Designing a binder for a HEAT repeat-containing PBS lyase from Cylindrospermum

What chemical problem does this site pose? The target is a HEAT repeat-containing PBS lyase from Cylindrospermum, and the chosen surface mixes two characters. V65, L90, L92, P96 and F99 offer greasy contact, while R129, R137 and R145 bring positive charge and E89, E132 and E149 bring negative charge close by. A binder has to cover the apolar part without stranding polar groups, and place its own charges beside the right partners.

Target: MTTFVLGLCLTLLTIGNCQLPSQVANPEKVLLMKDVSMMDKKQDAARYLADLDSPDQYVRSQAAVALQRMGHPRALEACLHTLNDGEDELHLDYTPAVFCLTEIGKPALAPLLDRLLDNDEITRLRAERAVEGITIRLLANGKDRMETEAQWREWWKEIGYSYNADPETRRVNVARLRAWIESQ

What does the binder look like at the outset? It is a small protein of three helices. Helix 1 and the loop after it lie near F99 and the arginines, helix 2 near L90 and L92, and helix 3 along E89, P96 and F99. The structures and binding outcomes described here are all computed by a prediction model; none was measured in a laboratory.

Starting design: MTKEEEIRALLYRAKELIFIILGRNLTDEYIERIVDEVMEEYTPEEQDKTIEKLKKYVKFLEAFAQ

Backbone model:
Amino acid sequence: MTTFVLGLCLTLLTIGNCQLPSQVANPEKVLLMKDVSMMDKKQDAARYLADLDSPDQYVRSQAAVALQRMGHPRALEACLHTLNDGEDELHLDYTPAVFCLTEIGKPALAPLLDRLLDNDEITRLRAERAVEGITIRLLANGKDRMETEAQWREWWKEIGYSYNADPETRRVNVARLRAWIESQ
Amino acid sequence: MTKEEEIRALLYRAKELIFIILGRNLTDEYIERIVDEVMEEYTPEEQDKTIEKLKKYVKFLEAFAQ
């Protein structure tokens, strides 16, 4: 039984918010500050969108997380683009995008099914992690998390997907998962 | 708080948050193996860096644990 514990990397770089001094005095300045704040978010989003094409995976990963944290309409696309980017803390196959896709929820499931069939094994694994996180949250729907986890485990076993199964088996299991998603 | 105590506390907090976010229940055995490796095989400088990384990771996880 082999455990990899050397995945605690130094690469969680701080992306600090740019802090601007604020001078607030009256309603007209409050309105102007709202306009400036919206312009700052627009500039930040443009920077993050550009960063998705960086040659540096950590820059790409941080950009996708930032887009998700601000609720950007391109966040889902960004998280799918960066599925393999960034640090896999604790060797659990959880990149930052996996957590983002889990937060996005049901809308991420359809494009993730495509990744469950990808030729690249690591892509299939990361997609599986995201699908697992999304589906257990969907099944929880306000219920006790421990009971939900047990029910989810039995359901996932019935789906039968494994990232390292042969391609035909994966196709059958993904079809079963797609049918379930469509019946929700 | 000793370094070992701080690392353990951060790892158990991460375990809790991962369960909340992803429903995955890490075992205490897995967590304690990480603690043991960091304390037995890392230099003091590497231990300090591990603490800082874990603090940032917990903060990141907390953003998703709603």

Does the G23L variant weaken or strengthen the predicted association of the binder with the target? G23 sits in the loop after helix 1, with only slight contact to the target's I136 and E149. The mutation is predicted to weaken binding greatly, so the starting design remains the running best. L23 does find I136, R145 and T148, but the binder shifts, and F19, L26 and Y57 each lose a contact. A likely reason is that a bulky side chain needs room that glycine did not.

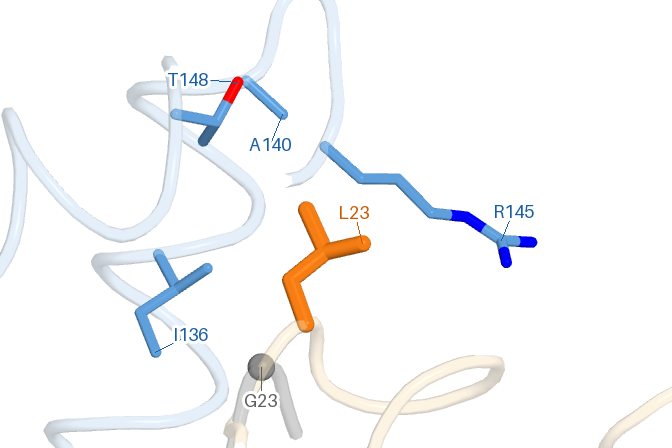
G23L with the target's I136, A140, R145 and T148; the old side chain is gray, the new one orange and the target's residues blue. Each close-up shows one of several predicted models, with close polar atoms joined by dashes; a bond that most other predictions lack is treated as absent in the text.

Is the F19Y+E37D+F60Q variant worth pursuing for binding? In the running best, F19 on helix 1 packs against the target's R145, M146 and E149. E37 on helix 2 only brushes V5, and F60 on helix 3 covers V65, P96 and F99. The answer is no: predicted binding is far worse, and the running best stands. Y19 keeps M146 and gains a backbone hydrogen bond to R145, D37 has no lasting contact, and Q60 touches L10 and P96 but leaves V65 and F99. Polar glutamine is probably a poor match for that apolar spot, though this round cannot separate the three mutations.

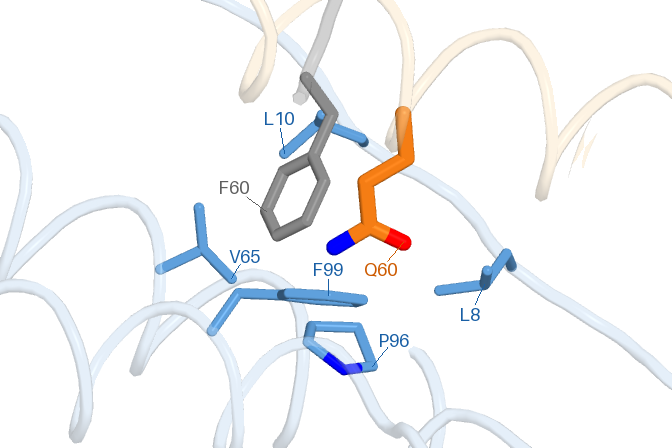
F60Q with the target's L8, L10, V65, P96 and F99.

What happens to predicted binding if we go with F19V+I21Q+K56L? F19 packs on R145, M146 and E149, and I21, also on helix 1, packs on F99. K56 on helix 3 packs on L12 and hydrogen-bonds to T14. Binding is predicted to get much weaker, and the running best is kept. The model no longer settles on a reliable placement for the binder, so no new contacts can be read. Putting a polar side chain at position 21, against F99, may contribute, but the blame cannot be divided among the three.

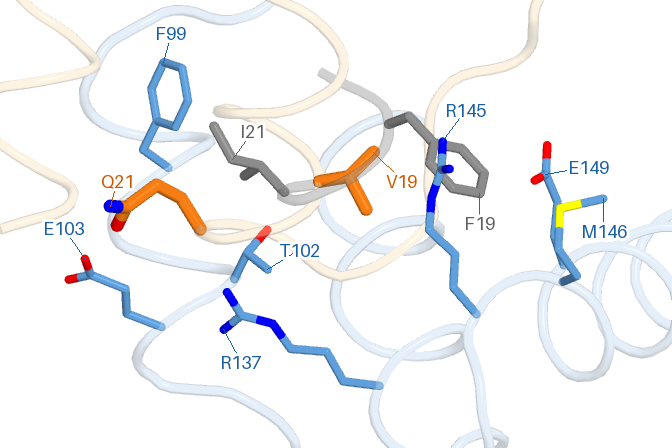
I21Q and F19V with the target's F99, T102, E103, R137, R145, M146 and E149.

Does the Y30M+L54F+F60Y variant weaken or strengthen the modelled association? Y30 on helix 2 packs on L92, and its side chain hydrogen-bonds to the backbone of L90. L54 on helix 3 has no lasting contact with the target, while F60 covers V65, P96 and F99. The model predicts weaker binding, and the running best does not change. M30 keeps L92 but loses the hydrogen bond, F54 gains E89 and L90, and Y60 retains only a faint touch on P96. The loss of apolar cover around position 60 is a plausible cause, but the mutations came together and the whole binder moved.

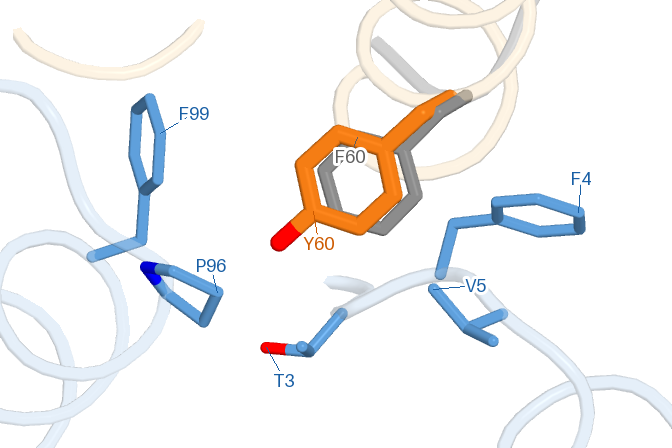
F60Y, with the old binder laid onto the new pose, and the target's T3, F4, V5, P96 and F99.

Is the E37A variant worth pursuing for binding? E37, on helix 2, makes only light contact with the target's V5. Not on this prediction: binding is about unchanged, and the running best stays in place. A37 now packs on V5, and Y30 picks up F4. Alanine suits an apolar neighbor, but the added contact is probably too small to matter.

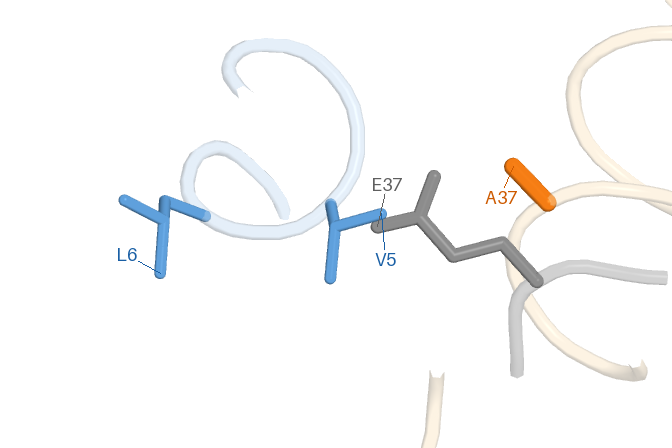
E37A with the target's V5 and L6.

What happens to predicted binding if we go with R33F? R33 is on helix 2 and has no lasting contact with the target. Binding is predicted to improve, and this variant becomes the running best. F33 makes no lasting contact either. The changes lie elsewhere: the binder shifts, I18 reaches F99, the backbone of I21 hydrogen-bonds to R137, and the side chain of Y42 hydrogen-bonds to the backbone of C9, while F19 gives up E149. The effect may therefore be indirect, since nothing F33 touches on the target explains it.

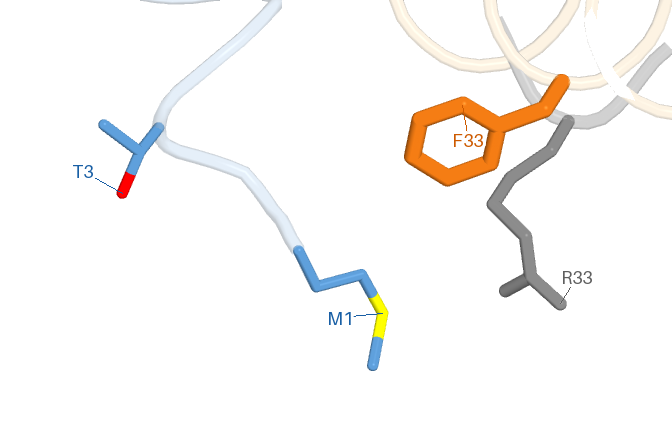
R33F with the target's M1 and T3.

Does the F60M variant weaken or strengthen the predicted association? F60, on helix 3, still packs on the target's V65, P96 and F99. The prediction is stronger binding, and F60M joins R33F in the running best. M60 keeps P96 and F99 and trades V65 for E87. As the binder resettles, R24 forms a salt bridge with E149 and L11 reaches L90, while I18 loses F99 and L26 loses L92. Methionine is apolar like phenylalanine but slimmer and more flexible, which may let it fit this surface more easily.

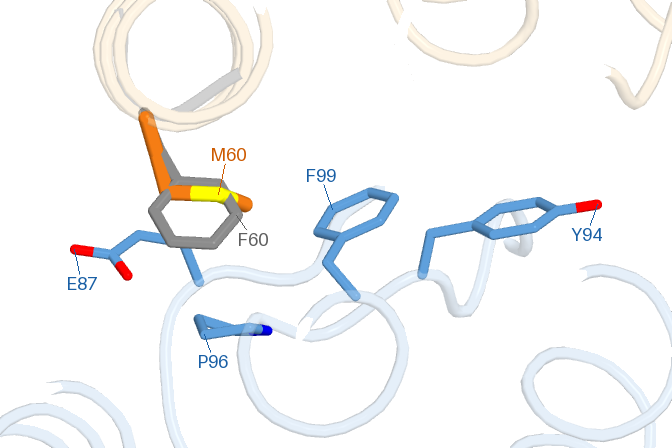
F60M, with the old binder laid onto the new pose, and the target's E87, Y94, P96 and F99.

Is the L22N variant worth pursuing for binding? L22, on helix 1, packs on the target's Y94, F99 and G133. Not by itself: predicted binding is roughly the same, and the running best is retained. N22 still packs on Y94 and F99, drops G133, and gains side-chain hydrogen bonds to T102 and to the backbone of R129. The new polar contacts probably offset the apolar surface given up.

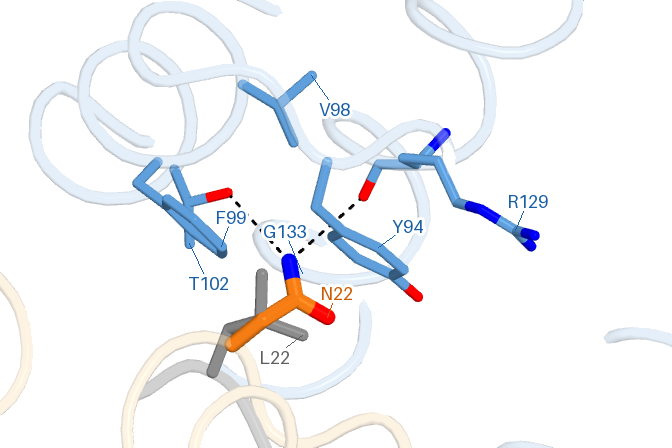
L22N with the target's Y94, V98, F99, T102, R129 and G133.

What happens to predicted binding if we go with F64Y? F64, near the end of helix 3, packs on the target's V65, P96, F99 and C100. Binding is expected to get weaker, so the mutation is not carried forward. Y64 holds on to P96 and F99 but loses V65 and C100, and L22 loses G133. Tyrosine is phenylalanine plus a hydroxyl group, and that polar addition may sit badly in such apolar surroundings.

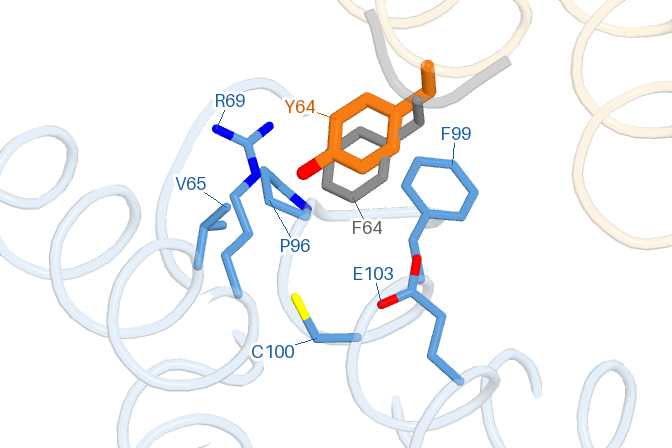
F64Y with the target's V65, R69, P96, F99, C100 and E103.

Does the L54I variant weaken or strengthen the modelled association? In the running best, L54 on helix 3 packs on the target's E89 and L90. It does neither to any clear degree, by prediction, and the running best stays as it is. I54 keeps L90 and lets go of E89, while R24 gains contact with E132. Leucine and isoleucine are equally apolar and alike in size, so a similar result is unsurprising.

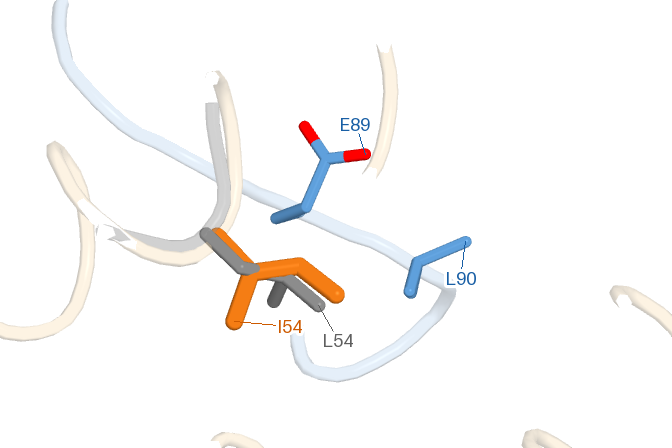
L54I with the target's E89 and L90.

Is the I18L+Y30F+I34F variant worth pursuing for binding? I18 on helix 1 packs on the target's Y94. On helix 2, the side chain of Y30 hydrogen-bonds to the backbone of H91, and I34 packs on L90. No: the model expects far worse binding, and the running best is unaffected. L18 keeps Y94 and adds F99, F34 keeps L90, but F30 only grazes L90 and has no hydrogen bond. The pose also shifts, costing R24 its salt bridge with E149. That lost charge pairing may matter, but which mutation is responsible stays open.

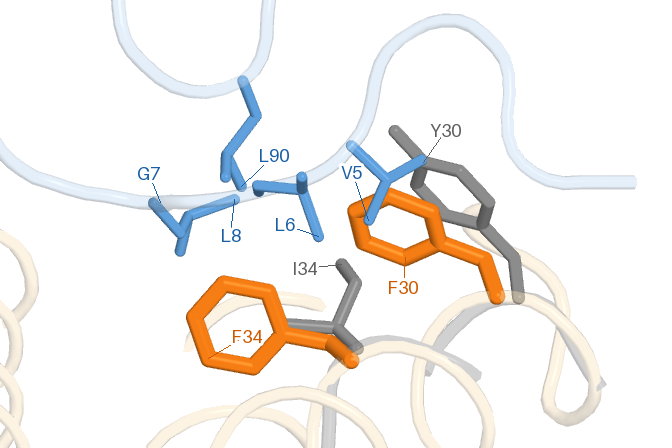
I34F and Y30F, with the old binder laid onto the new pose, and the target's V5, L6, G7, L8 and L90.

What happens to predicted binding if we go with L26R? L26, in the loop after helix 1, packs on the target's Y94. Nothing much: the predicted strength is about the same, and the running best holds. R26 loses Y94 and ends up near R129, a like charge. Meanwhile I18 gains L92, R24 gains E132 and I34 gains H91. These gains may balance the unfavorable pairing of two positive charges.

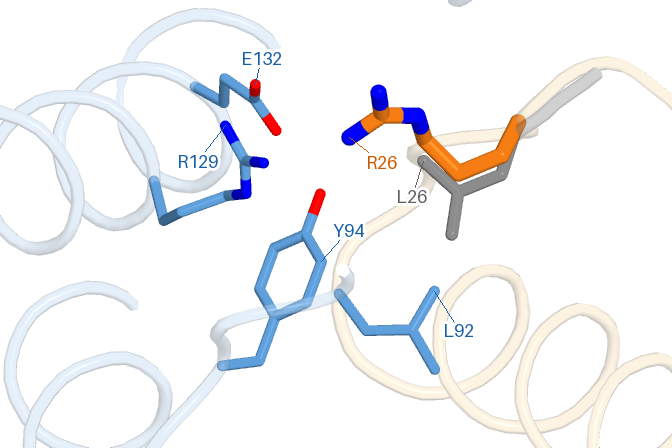
L26R with the target's L92, Y94, R129 and E132.

Does the I21L+L22N+F64M variant weaken or strengthen the predicted association? I21 packs on the target's F99, and its backbone hydrogen-bonds to R137. L22 packs on Y94, F99 and G133, and F64 on V65, P96, F99 and C100. The model predicts stronger binding, and all three mutations enter the running best. L21 keeps both of its predecessor's contacts. N22 again hydrogen-bonds to T102 and the backbone of R129, and M64 keeps everything but C100. L22N alone left the prediction unchanged, so the gain probably needs I21L, F64M or the combination; both of those keep the side chain apolar.

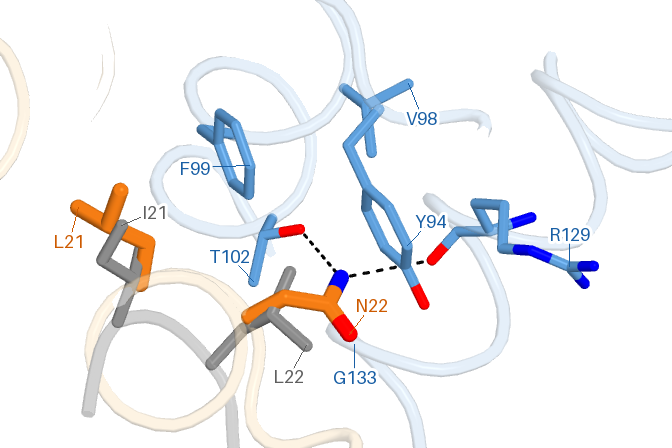
L22N and I21L with the target's Y94, V98, F99, T102, R129 and G133.

Is the L21Q variant worth pursuing for binding? L21, on helix 1, packs on the target's F99, and its backbone hydrogen-bonds to R137. No: predicted binding is far worse, and the running best keeps its leucine. The model loses any dependable placement of the binder, so there are no new contacts to interpret. Here the mutation stands alone, which suggests that a polar amide is a poor substitute for an apolar side chain facing F99.

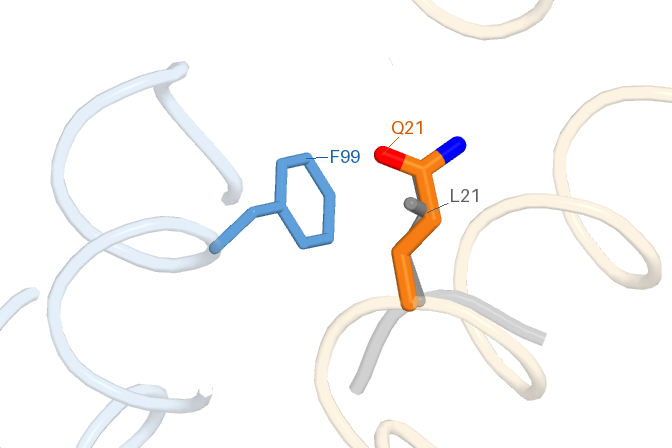
L21Q, with the variant laid onto the earlier design's pose, and the target's F99.

What happens to predicted binding if we go with V38E? V38, on helix 2, packs on the target's L90. It is roughly unchanged in the prediction, and the running best remains. E38 hardly meets L90, and Y42 loses its contact with L90 too. A charged side chain is no natural partner for leucine, yet the model registers no clear penalty, perhaps because other binder residues still cover L90.

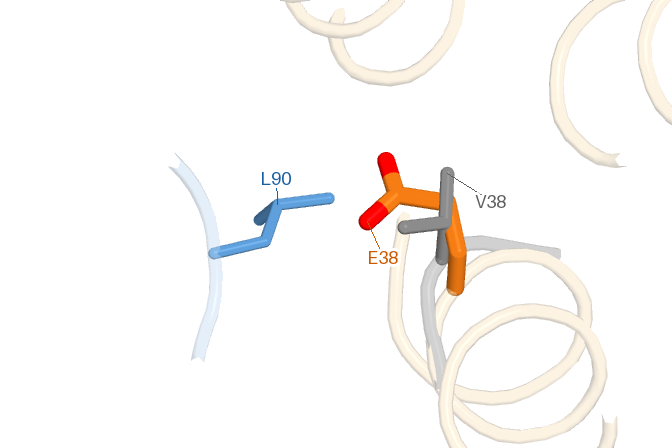
V38E with the target's L90.

Does the Y57F variant weaken or strengthen the modelled association? Y57, on helix 3, packs on the target's D88, E89 and L92, and its side chain hydrogen-bonds to the backbone of Y94. The prediction says neither, and the running best is not replaced. F57 packs on E89, L92 and Y94 without that hydrogen bond. M60 gains F99, while Y30 and E37 both lose their hydrogen bonds to H91. Keeping the aromatic ring may preserve enough contact to make up for the lost polar ones.

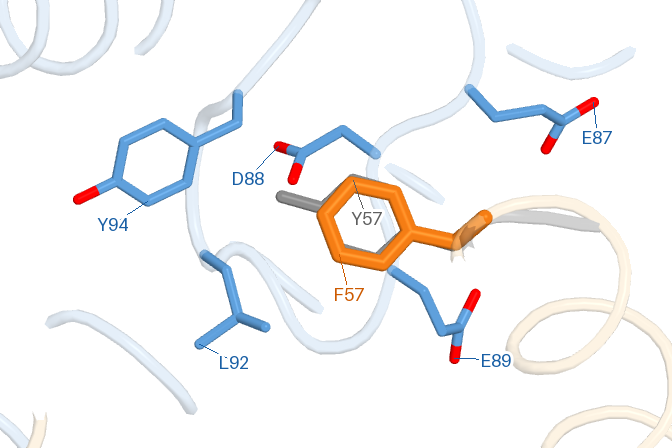
Y57F, with the old binder laid onto the new pose, and the target's E87, D88, E89, L92 and Y94.

Is the F19W variant worth pursuing for binding? F19, on helix 1, packs on the target's R145 and M146, and its backbone hydrogen-bonds to R145. Not for predicted binding, which is about the same; the running best is left alone. W19 repeats all of those contacts. Nearby, N25 gains a hydrogen bond to E149 but loses M146, and I20 loses its backbone hydrogen bond to R145. One large aromatic side chain replaces another, which fits the small effect.

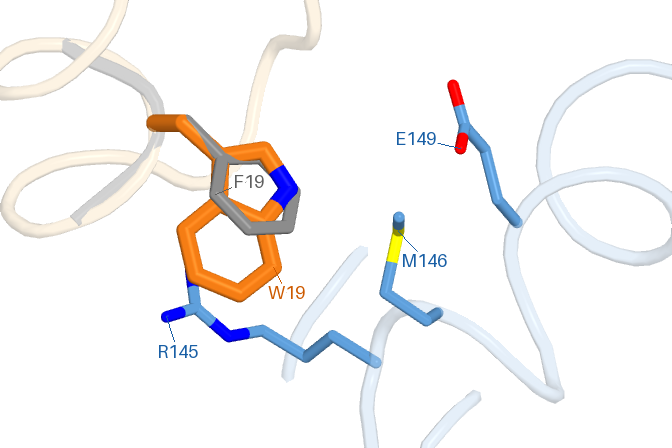
F19W with the target's R145, M146 and E149.

What happens to predicted binding if we go with A14W? A14, on helix 1, has only a slight contact with the target's L92. Binding is predicted to get much weaker, and the running best stands. W14 merely grazes Y94, while the binder shifts, I34 loses L90, and Y30 and E37 lose their hydrogen bonds to H91. Those two hydrogen bonds also vanished with Y57F at no predicted cost, so they are unlikely to be the whole story. Crowding by the much larger tryptophan is a plausible cause.

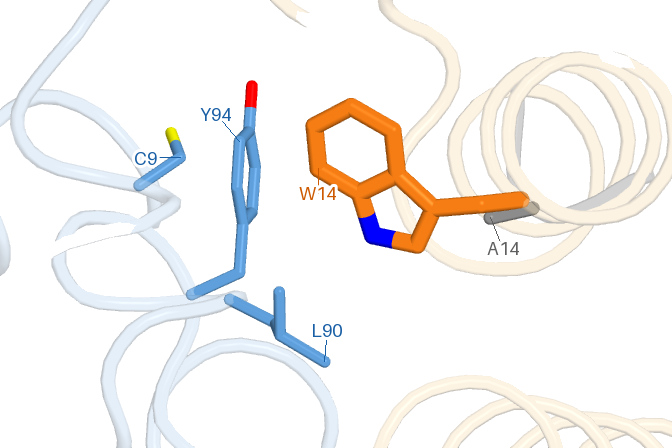
A14W, with the old binder laid onto the new pose, and the target's C9, L90 and Y94.

Which design comes out best overall? It is the one carrying R33F, F60M, I21L, L22N and F64M, and its binding is predicted to be far better than that of the starting design.

Final design: MTKEEEIRALLYRAKELIFILNGRNLTDEYIEFIVDEVMEEYTPEEQDKTIEKLKKYVKMLEAMAQ

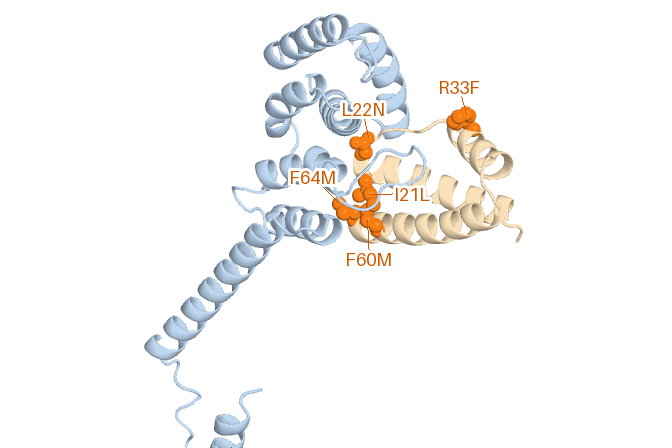
The whole final complex, with the target pale blue, the binder pale orange, and the side chains that differ from the start shown as orange spheres.

So what does this target want from a binder? The predictions favor an apolar core facing V65, P96 and F99, supplied by positions 21, 60 and 64. Position 21 needs an apolar side chain: isoleucine and leucine both serve, while glutamine alone is predicted to be ruinous. At position 60, methionine is favored over phenylalanine; glutamine and tyrosine appeared only in weaker combinations, so the case against them is suggestive. At position 64, tyrosine is disfavored, and methionine is promising but was tried only alongside other mutations.

Where can polar and charged groups go? Asparagine at position 22 is tolerated, with hydrogen bonds to T102 and the backbone of R129. In the final model, R24 pairs with E132 and E149, a sensible use of positive charge, although R24 itself was never changed. Near R129, added positive charge has no obvious appeal, even though L26R costs little in the prediction.

Where is there freedom, and what is best avoided? Single mutations at positions 19, 37, 38, 54 and 57 change little when they are F19W, E37A, V38E, L54I and Y57F, so these spots offer room for other design goals. Bulk is risky at positions 14 and 23, where alanine and glycine are favored over tryptophan and leucine. Phenylalanine at position 33 is favored too, for reasons its contacts do not reveal, a reminder that a residue can matter without touching the target.